# Substitutions in a nanobody against a folate pathway kinase

The target was 2-amino-4-hydroxy-6-hydroxymethyldihydropteridine pyrophosphokinase from Gammaproteobacteria.

Target sequence: MTTAYLGIGSNIDAPKHVPAGIQALRDTFDDVAFSPVYQSPAIGLEGDDFLNLVARVETDLPPLDLDAALHAIEDKQGRDRTQPRWSSRTLDIDILLYGDLWLLGPKLEIPRKEILTAAHVLKPLADLSPDLVHPVERKPIKELWAALSREGLQLQPYAL

Starting nanobody, numbered sequentially along the chain: QVQLQESGGGLVMTGGSLRLSCAVSGRTSSIYHIAWFRQAPGKEREFVSGMFWSINVDYSADSVKDRFTISRDKTKNTVYLQMNSLKPEDTAVYYCAASTRGFDLDRVDPDDFDYWGQGTQVTVSS

All structures here were computed, so every effect on binding is a prediction rather than a measurement.

Round 1. The starting nanobody, the first reference, received F52→L in CDR2 and L105→F in CDR3. F52 had rested against the target's A68 and A69, and L105 against A68. With both substitutions, the complex was predicted to form less readily. No reliable pose emerged, and either change could have spoiled the fit against the alanines.

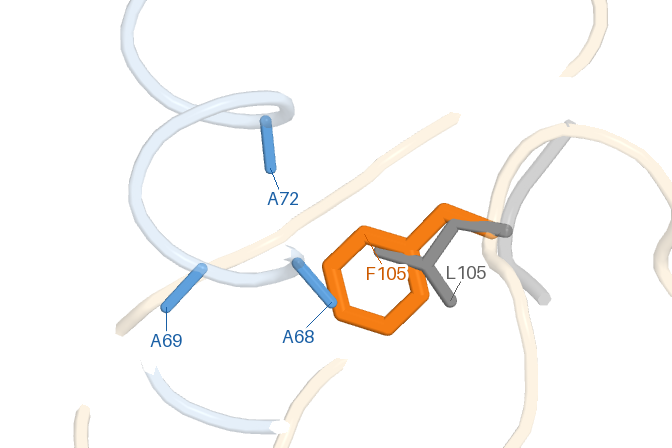
L105→F, overlaid on the earlier pose near target A68, A69 and A72, with the old side chain gray, the new one orange and target residues blue. Only one of the repeated predictions is pictured each time, with dashes for its possible hydrogen bonds; only those that persist from model to model count as bonds in the text.

Round 2. Y59→F was paired with D104→E. Y59 had grazed the target's A72, while D104 formed a salt bridge with its K107. The model suggested lower affinity than before and could not place the variant with confidence. Both changes were conservative, but a missing hydroxyl or a longer acidic side chain may have mattered.

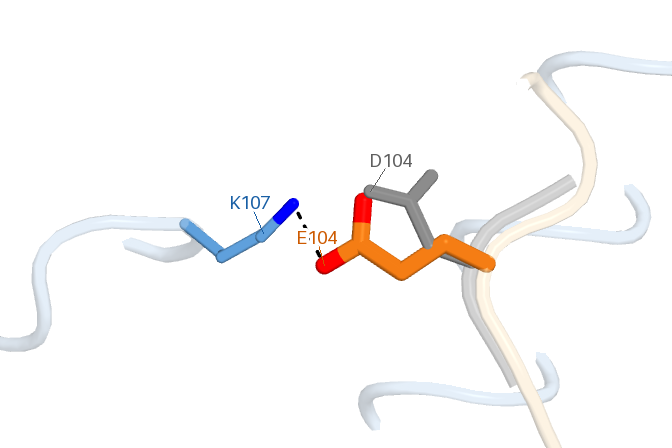
D104→E beside target K107.

Round 3. I55→T came with D106→N. I55 had leaned on the target's T28, and D106 had no lasting partner there. Against the reference, the variant lost on predicted affinity. Its pose was uncertain, though a more polar side chain at 55 might have weakened the packing.

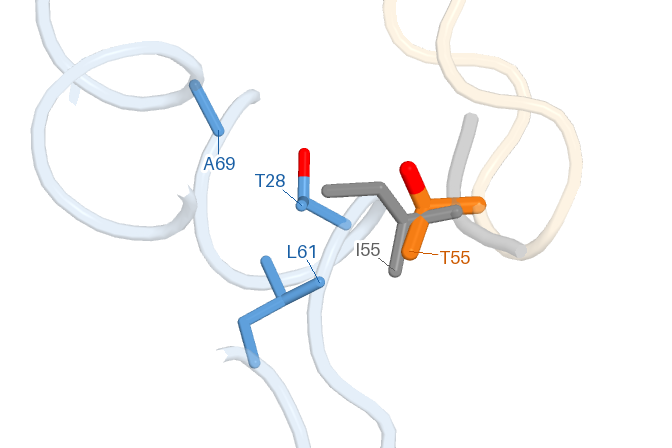
I55→T, overlaid on the earlier pose near target T28, L61 and A69.

Round 4. F52→Q and Y59→G removed aromatic rings that had covered the target's A68 and A69 and brushed its A72, respectively. When introduced together, they impaired predicted binding. No dependable pose resulted. Glutamine may have been a poor partner for alanine methyl groups, or glycine may have loosened CDR2.

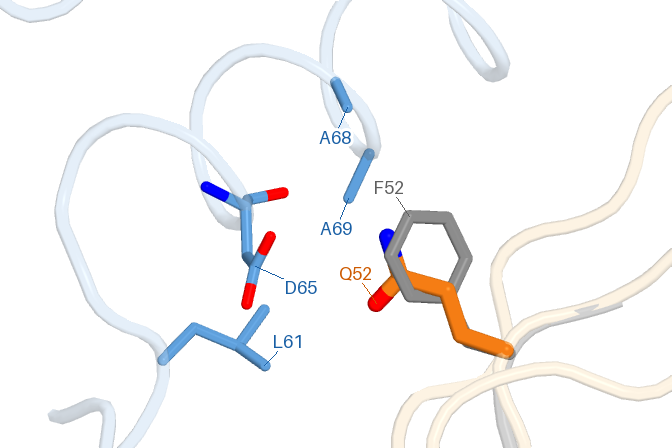
F52→Q, overlaid on the earlier pose near target L61, D65, A68 and A69.

Round 5. Y59→W alone replaced the tyrosine that skimmed the target's A72. It was a setback for modelled binding and left the pose unresolved. So light a contact did not explain the loss, but phenylalanine and glycine had also appeared in losing variants, suggesting a preference for tyrosine.

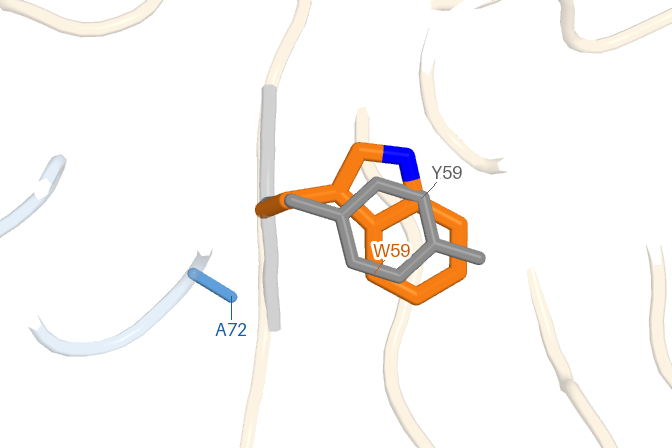
Y59→W beside target A72.

Round 6. S54→Q accompanied D58→Y in CDR2. S54 had only just reached the target's L61, while D58 made a salt bridge with its K76. Applied to the reference, the pair was predicted to disfavor binding. No convincing pose was found, and losing the charge opposite the lysine was one plausible cause.

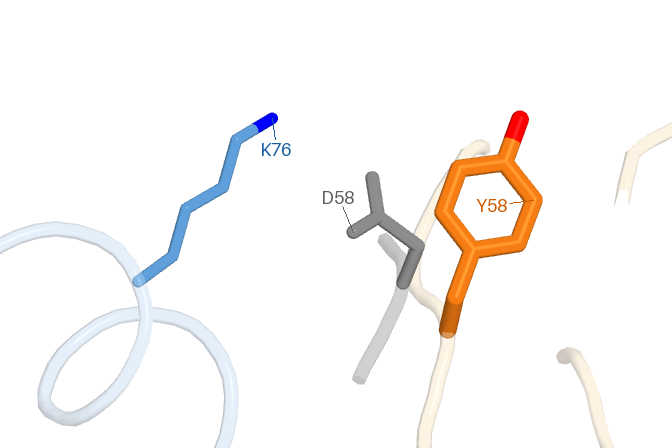
D58→Y beside target K76.

Round 7. Y32→R in CDR1 was combined with S99→L in CDR3. Y32 had lain against the target's D65, and S99 had no consistent contact. Upon these substitutions, the modelled complex formed more readily, and the variant became the reference. R32 made a salt bridge with D65, while L99 stayed clear of the target. The binder's F103 also gained packing on target A68, and its L105 on H71 and A72. Charge pairing was the likeliest explanation, although L99 could have helped shape the loop.

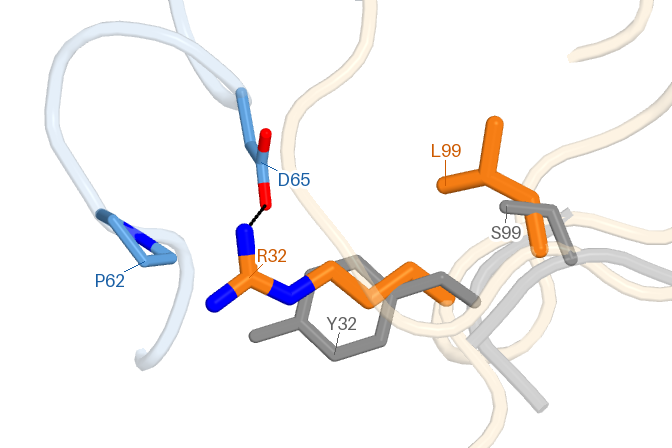
Y32→R and S99→L, shown with target P62 and D65.

Round 8. S54→F and L105→Q altered a serine at the fringe of the target's L61 and a leucine resting on its H71 and A72. The model suggested much lower affinity, with no trustworthy pose. A bulky ring at 54 may have crowded the interface, though glutamine's part could not be separated.

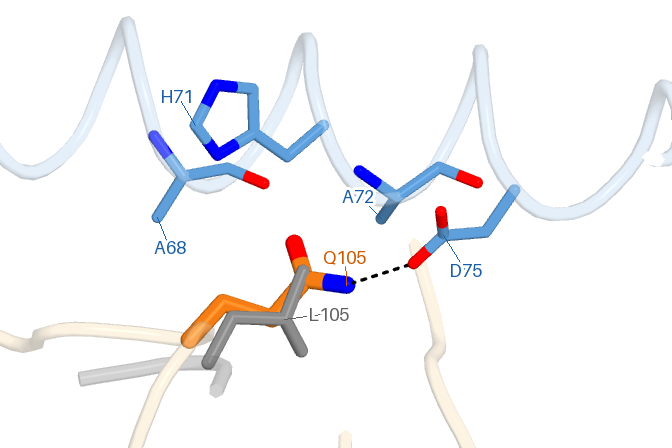
L105→Q near target A68, H71, A72 and D75.

Round 9. L105→S alone shortened the side chain lying on the target's H71 and A72. The variant roughly tied the reference on predicted affinity and was not kept. S105 made no persistent contact, so the leucine's packing was apparently dispensable. That cast more suspicion on S54→F in the previous round.

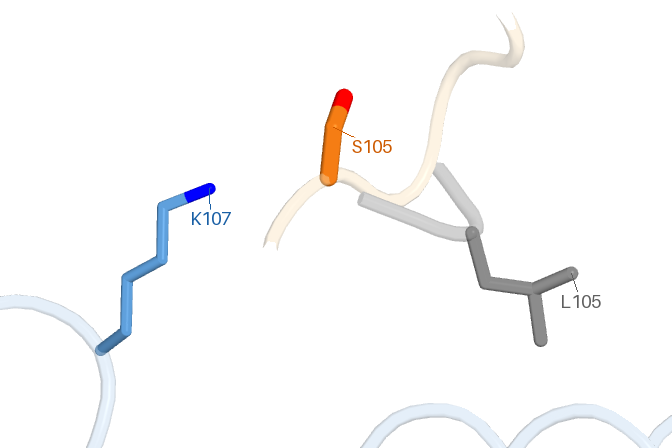
L105→S with target K107, the old binder overlaid on the new pose.

Round 10. D58→Y was combined with D106→V. D58 had paired with the target's K76, while D106 lacked a regular contact. When introduced into the reference, they severely impaired predicted binding, and the pose became unreliable. The lost salt bridge was again a suspect, but both variants that changed D106 had also done poorly.

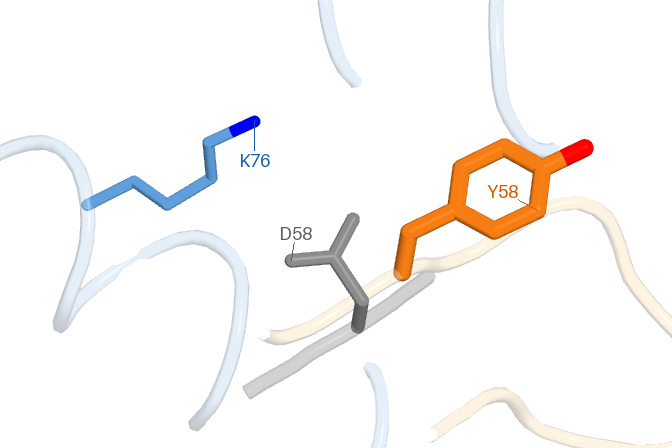
D58→Y opposite target K76.

Round 11. F103→I replaced a CDR3 ring that sat on the target's A68. It was an improvement for predicted binding and was carried forward. The backbone of I103 formed a hydrogen bond to target D65, while the binder's L105 let go of H71 and A72. The smaller side chain perhaps let the loop settle nearer the aspartate.

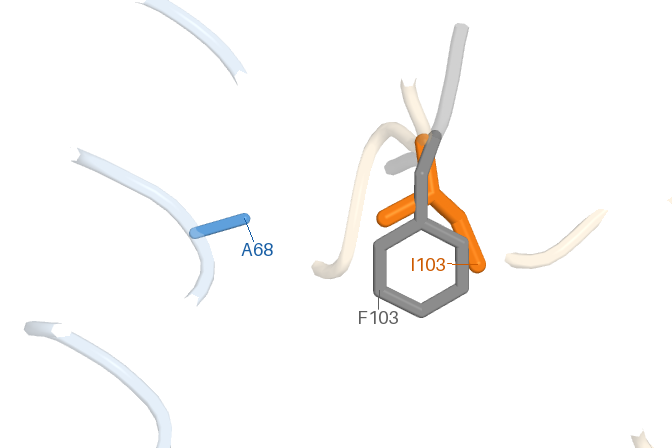
F103→I beside target A68.

Round 12. I55→V was joined by G102→R. I55 had pressed on the target's T28, and G102 had scarcely met its D65. Applied together, they favored modelled binding, giving a new reference. V55 packed on target L61, while R102 lay against L64 and made a salt bridge with D65. The binder's V57 picked up target I73, but F52 and the I103 backbone lost contact with D65, and D104 lost its bridge to K107. Arginine's long stem and charged tip seemed well suited to a leucine beside an aspartate, though valine may have shared the credit.

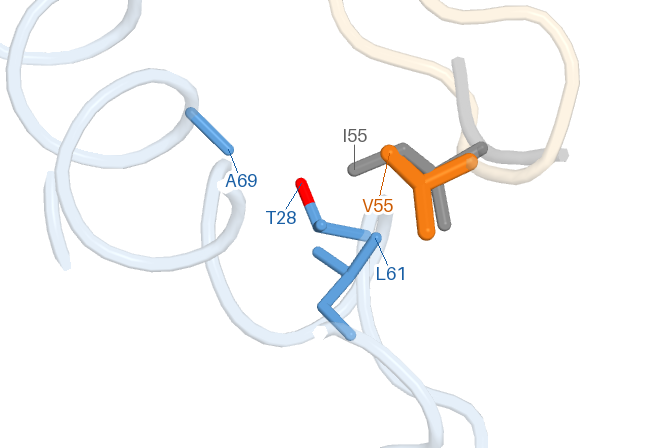
I55→V near target T28, L61 and A69.

Round 13. D58→T and R102→G replaced the aspartate bridging to the target's K76 and the arginine engaging its L64 and D65. With these substitutions, the complex was expected to form less readily. T58 kept a hydrogen bond to K76, G102 hardly reached D65, and the binder's V57 slipped off target I73. Giving up the charge pairs probably hurt, in unknown proportions.

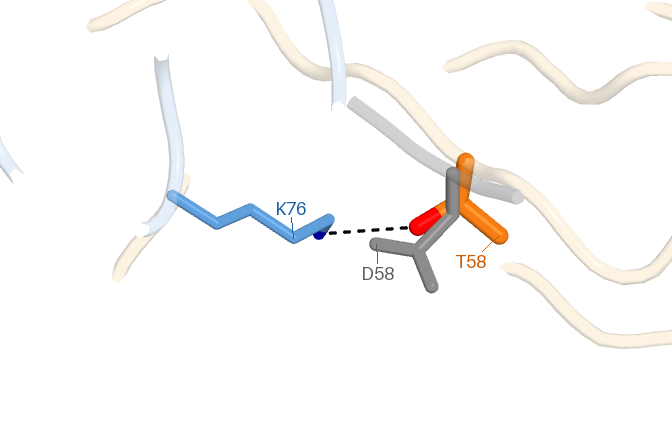
D58→T beside target K76.

Round 14. F52→Y came with S54→G. F52 had covered the target's A68 and A69, with S54 at the edge of its L61. The model suggested a steep drop in affinity and offered no firm pose. The added hydroxyl may have fitted badly on a nonpolar patch, or glycine may have made CDR2 too flexible.

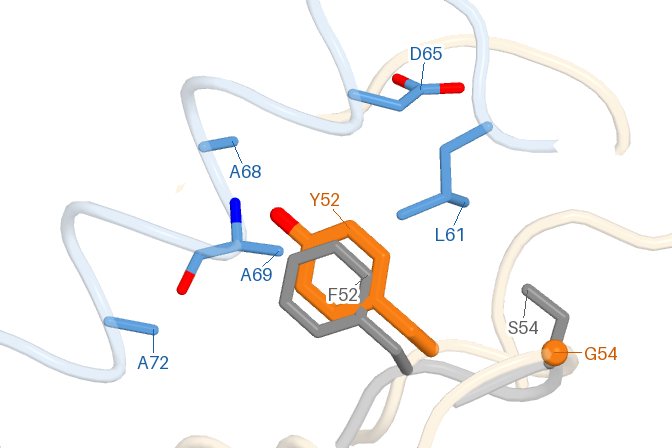
F52→Y and S54→G near target L61, D65, A68, A69 and A72.

Round 15. R32→H and V55→L changed the arginine paired with the target's D65 and the valine touching its L61. Against the reference, this variant lost heavily on predicted affinity and could not be positioned reliably. Histidine, shorter and mostly neutral, was unlikely to preserve the salt bridge, and leucine may have been too large.

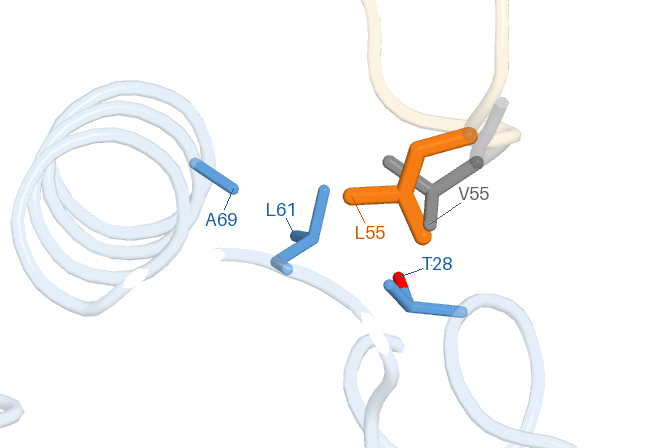
V55→L near target T28, L61 and A69.

Round 16. N56→I was tried with L105→F. N56 had brushed the target's D27 and T28, and L105 by then rested on its A68 and A72. Together they greatly impaired computed binding. I56 still grazed T28, and F105 retained only A68. These modest contact changes did not account for so large a loss.

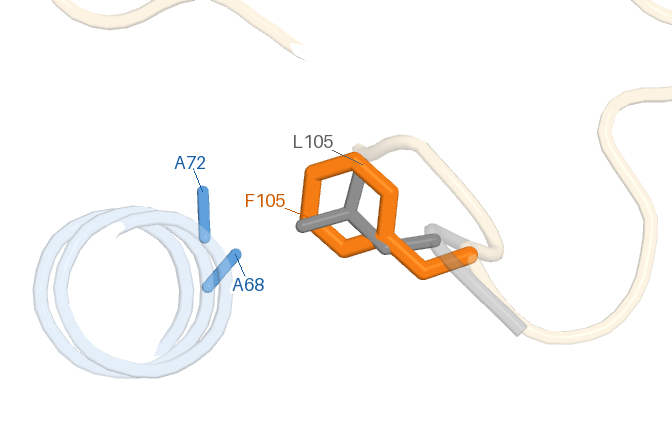
L105→F beside target A68 and A72.

Round 17. R32→F and V55→I replaced the residues bridging to the target's D65 and packing on its L61. The pair was a major setback for predicted binding. F32 made only glancing contact with D65, I55 returned to target T28, and the binder's R102 gained packing on D65. Since isoleucine had served in earlier references, the missing charge at 32 looked the likelier cause.

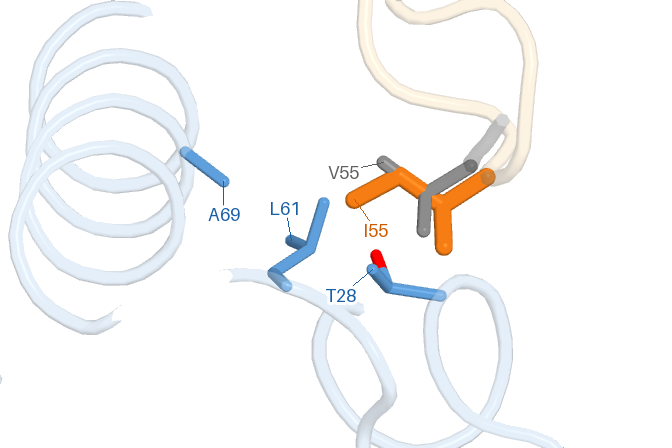
V55→I near target T28, L61 and A69.

The best design was the one from round 12, carrying Y32→R, I55→V, S99→L, G102→R and F103→I. Its predicted binding was far better than that of the starting nanobody, although its interface was modelled with only moderate confidence.

Final sequence: QVQLQESGGGLVMTGGSLRLSCAVSGRTSSIRHIAWFRQAPGKEREFVSGMFWSVNVDYSADSVKDRFTISRDKTKNTVYLQMNSLKPEDTAVYYCAALTRRIDLDRVDPDDFDYWGQGTQVTVSS

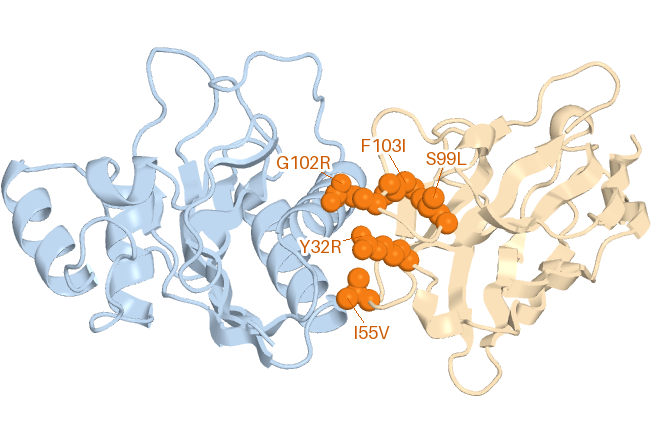
The final complex, with the target pale blue, the binder pale orange and side chains that differ from the start as orange spheres.

The predictions favored a binder that covered the target's nonpolar helical patch and matched the charges around it. That meant arginines at binder positions 32 and 102 facing target D65, with R102 also lying along L64, and aspartate at 58 facing K76. Between them, the binder's F52 covered target A68 and A69, V55 met L61, and V57 fitted against T28, A69 and I73. Isoleucine was preferred to phenylalanine at binder position 103, while the packing of L105 seemed optional when tested alone.

The predictions argued against removing the binder's charges at 32, 58 or 102, replacing F52, S54 or Y59, or putting phenylalanine at 105. Of those warnings, only Y59→W rested on a substitution made by itself, so the others were inferences from paired changes.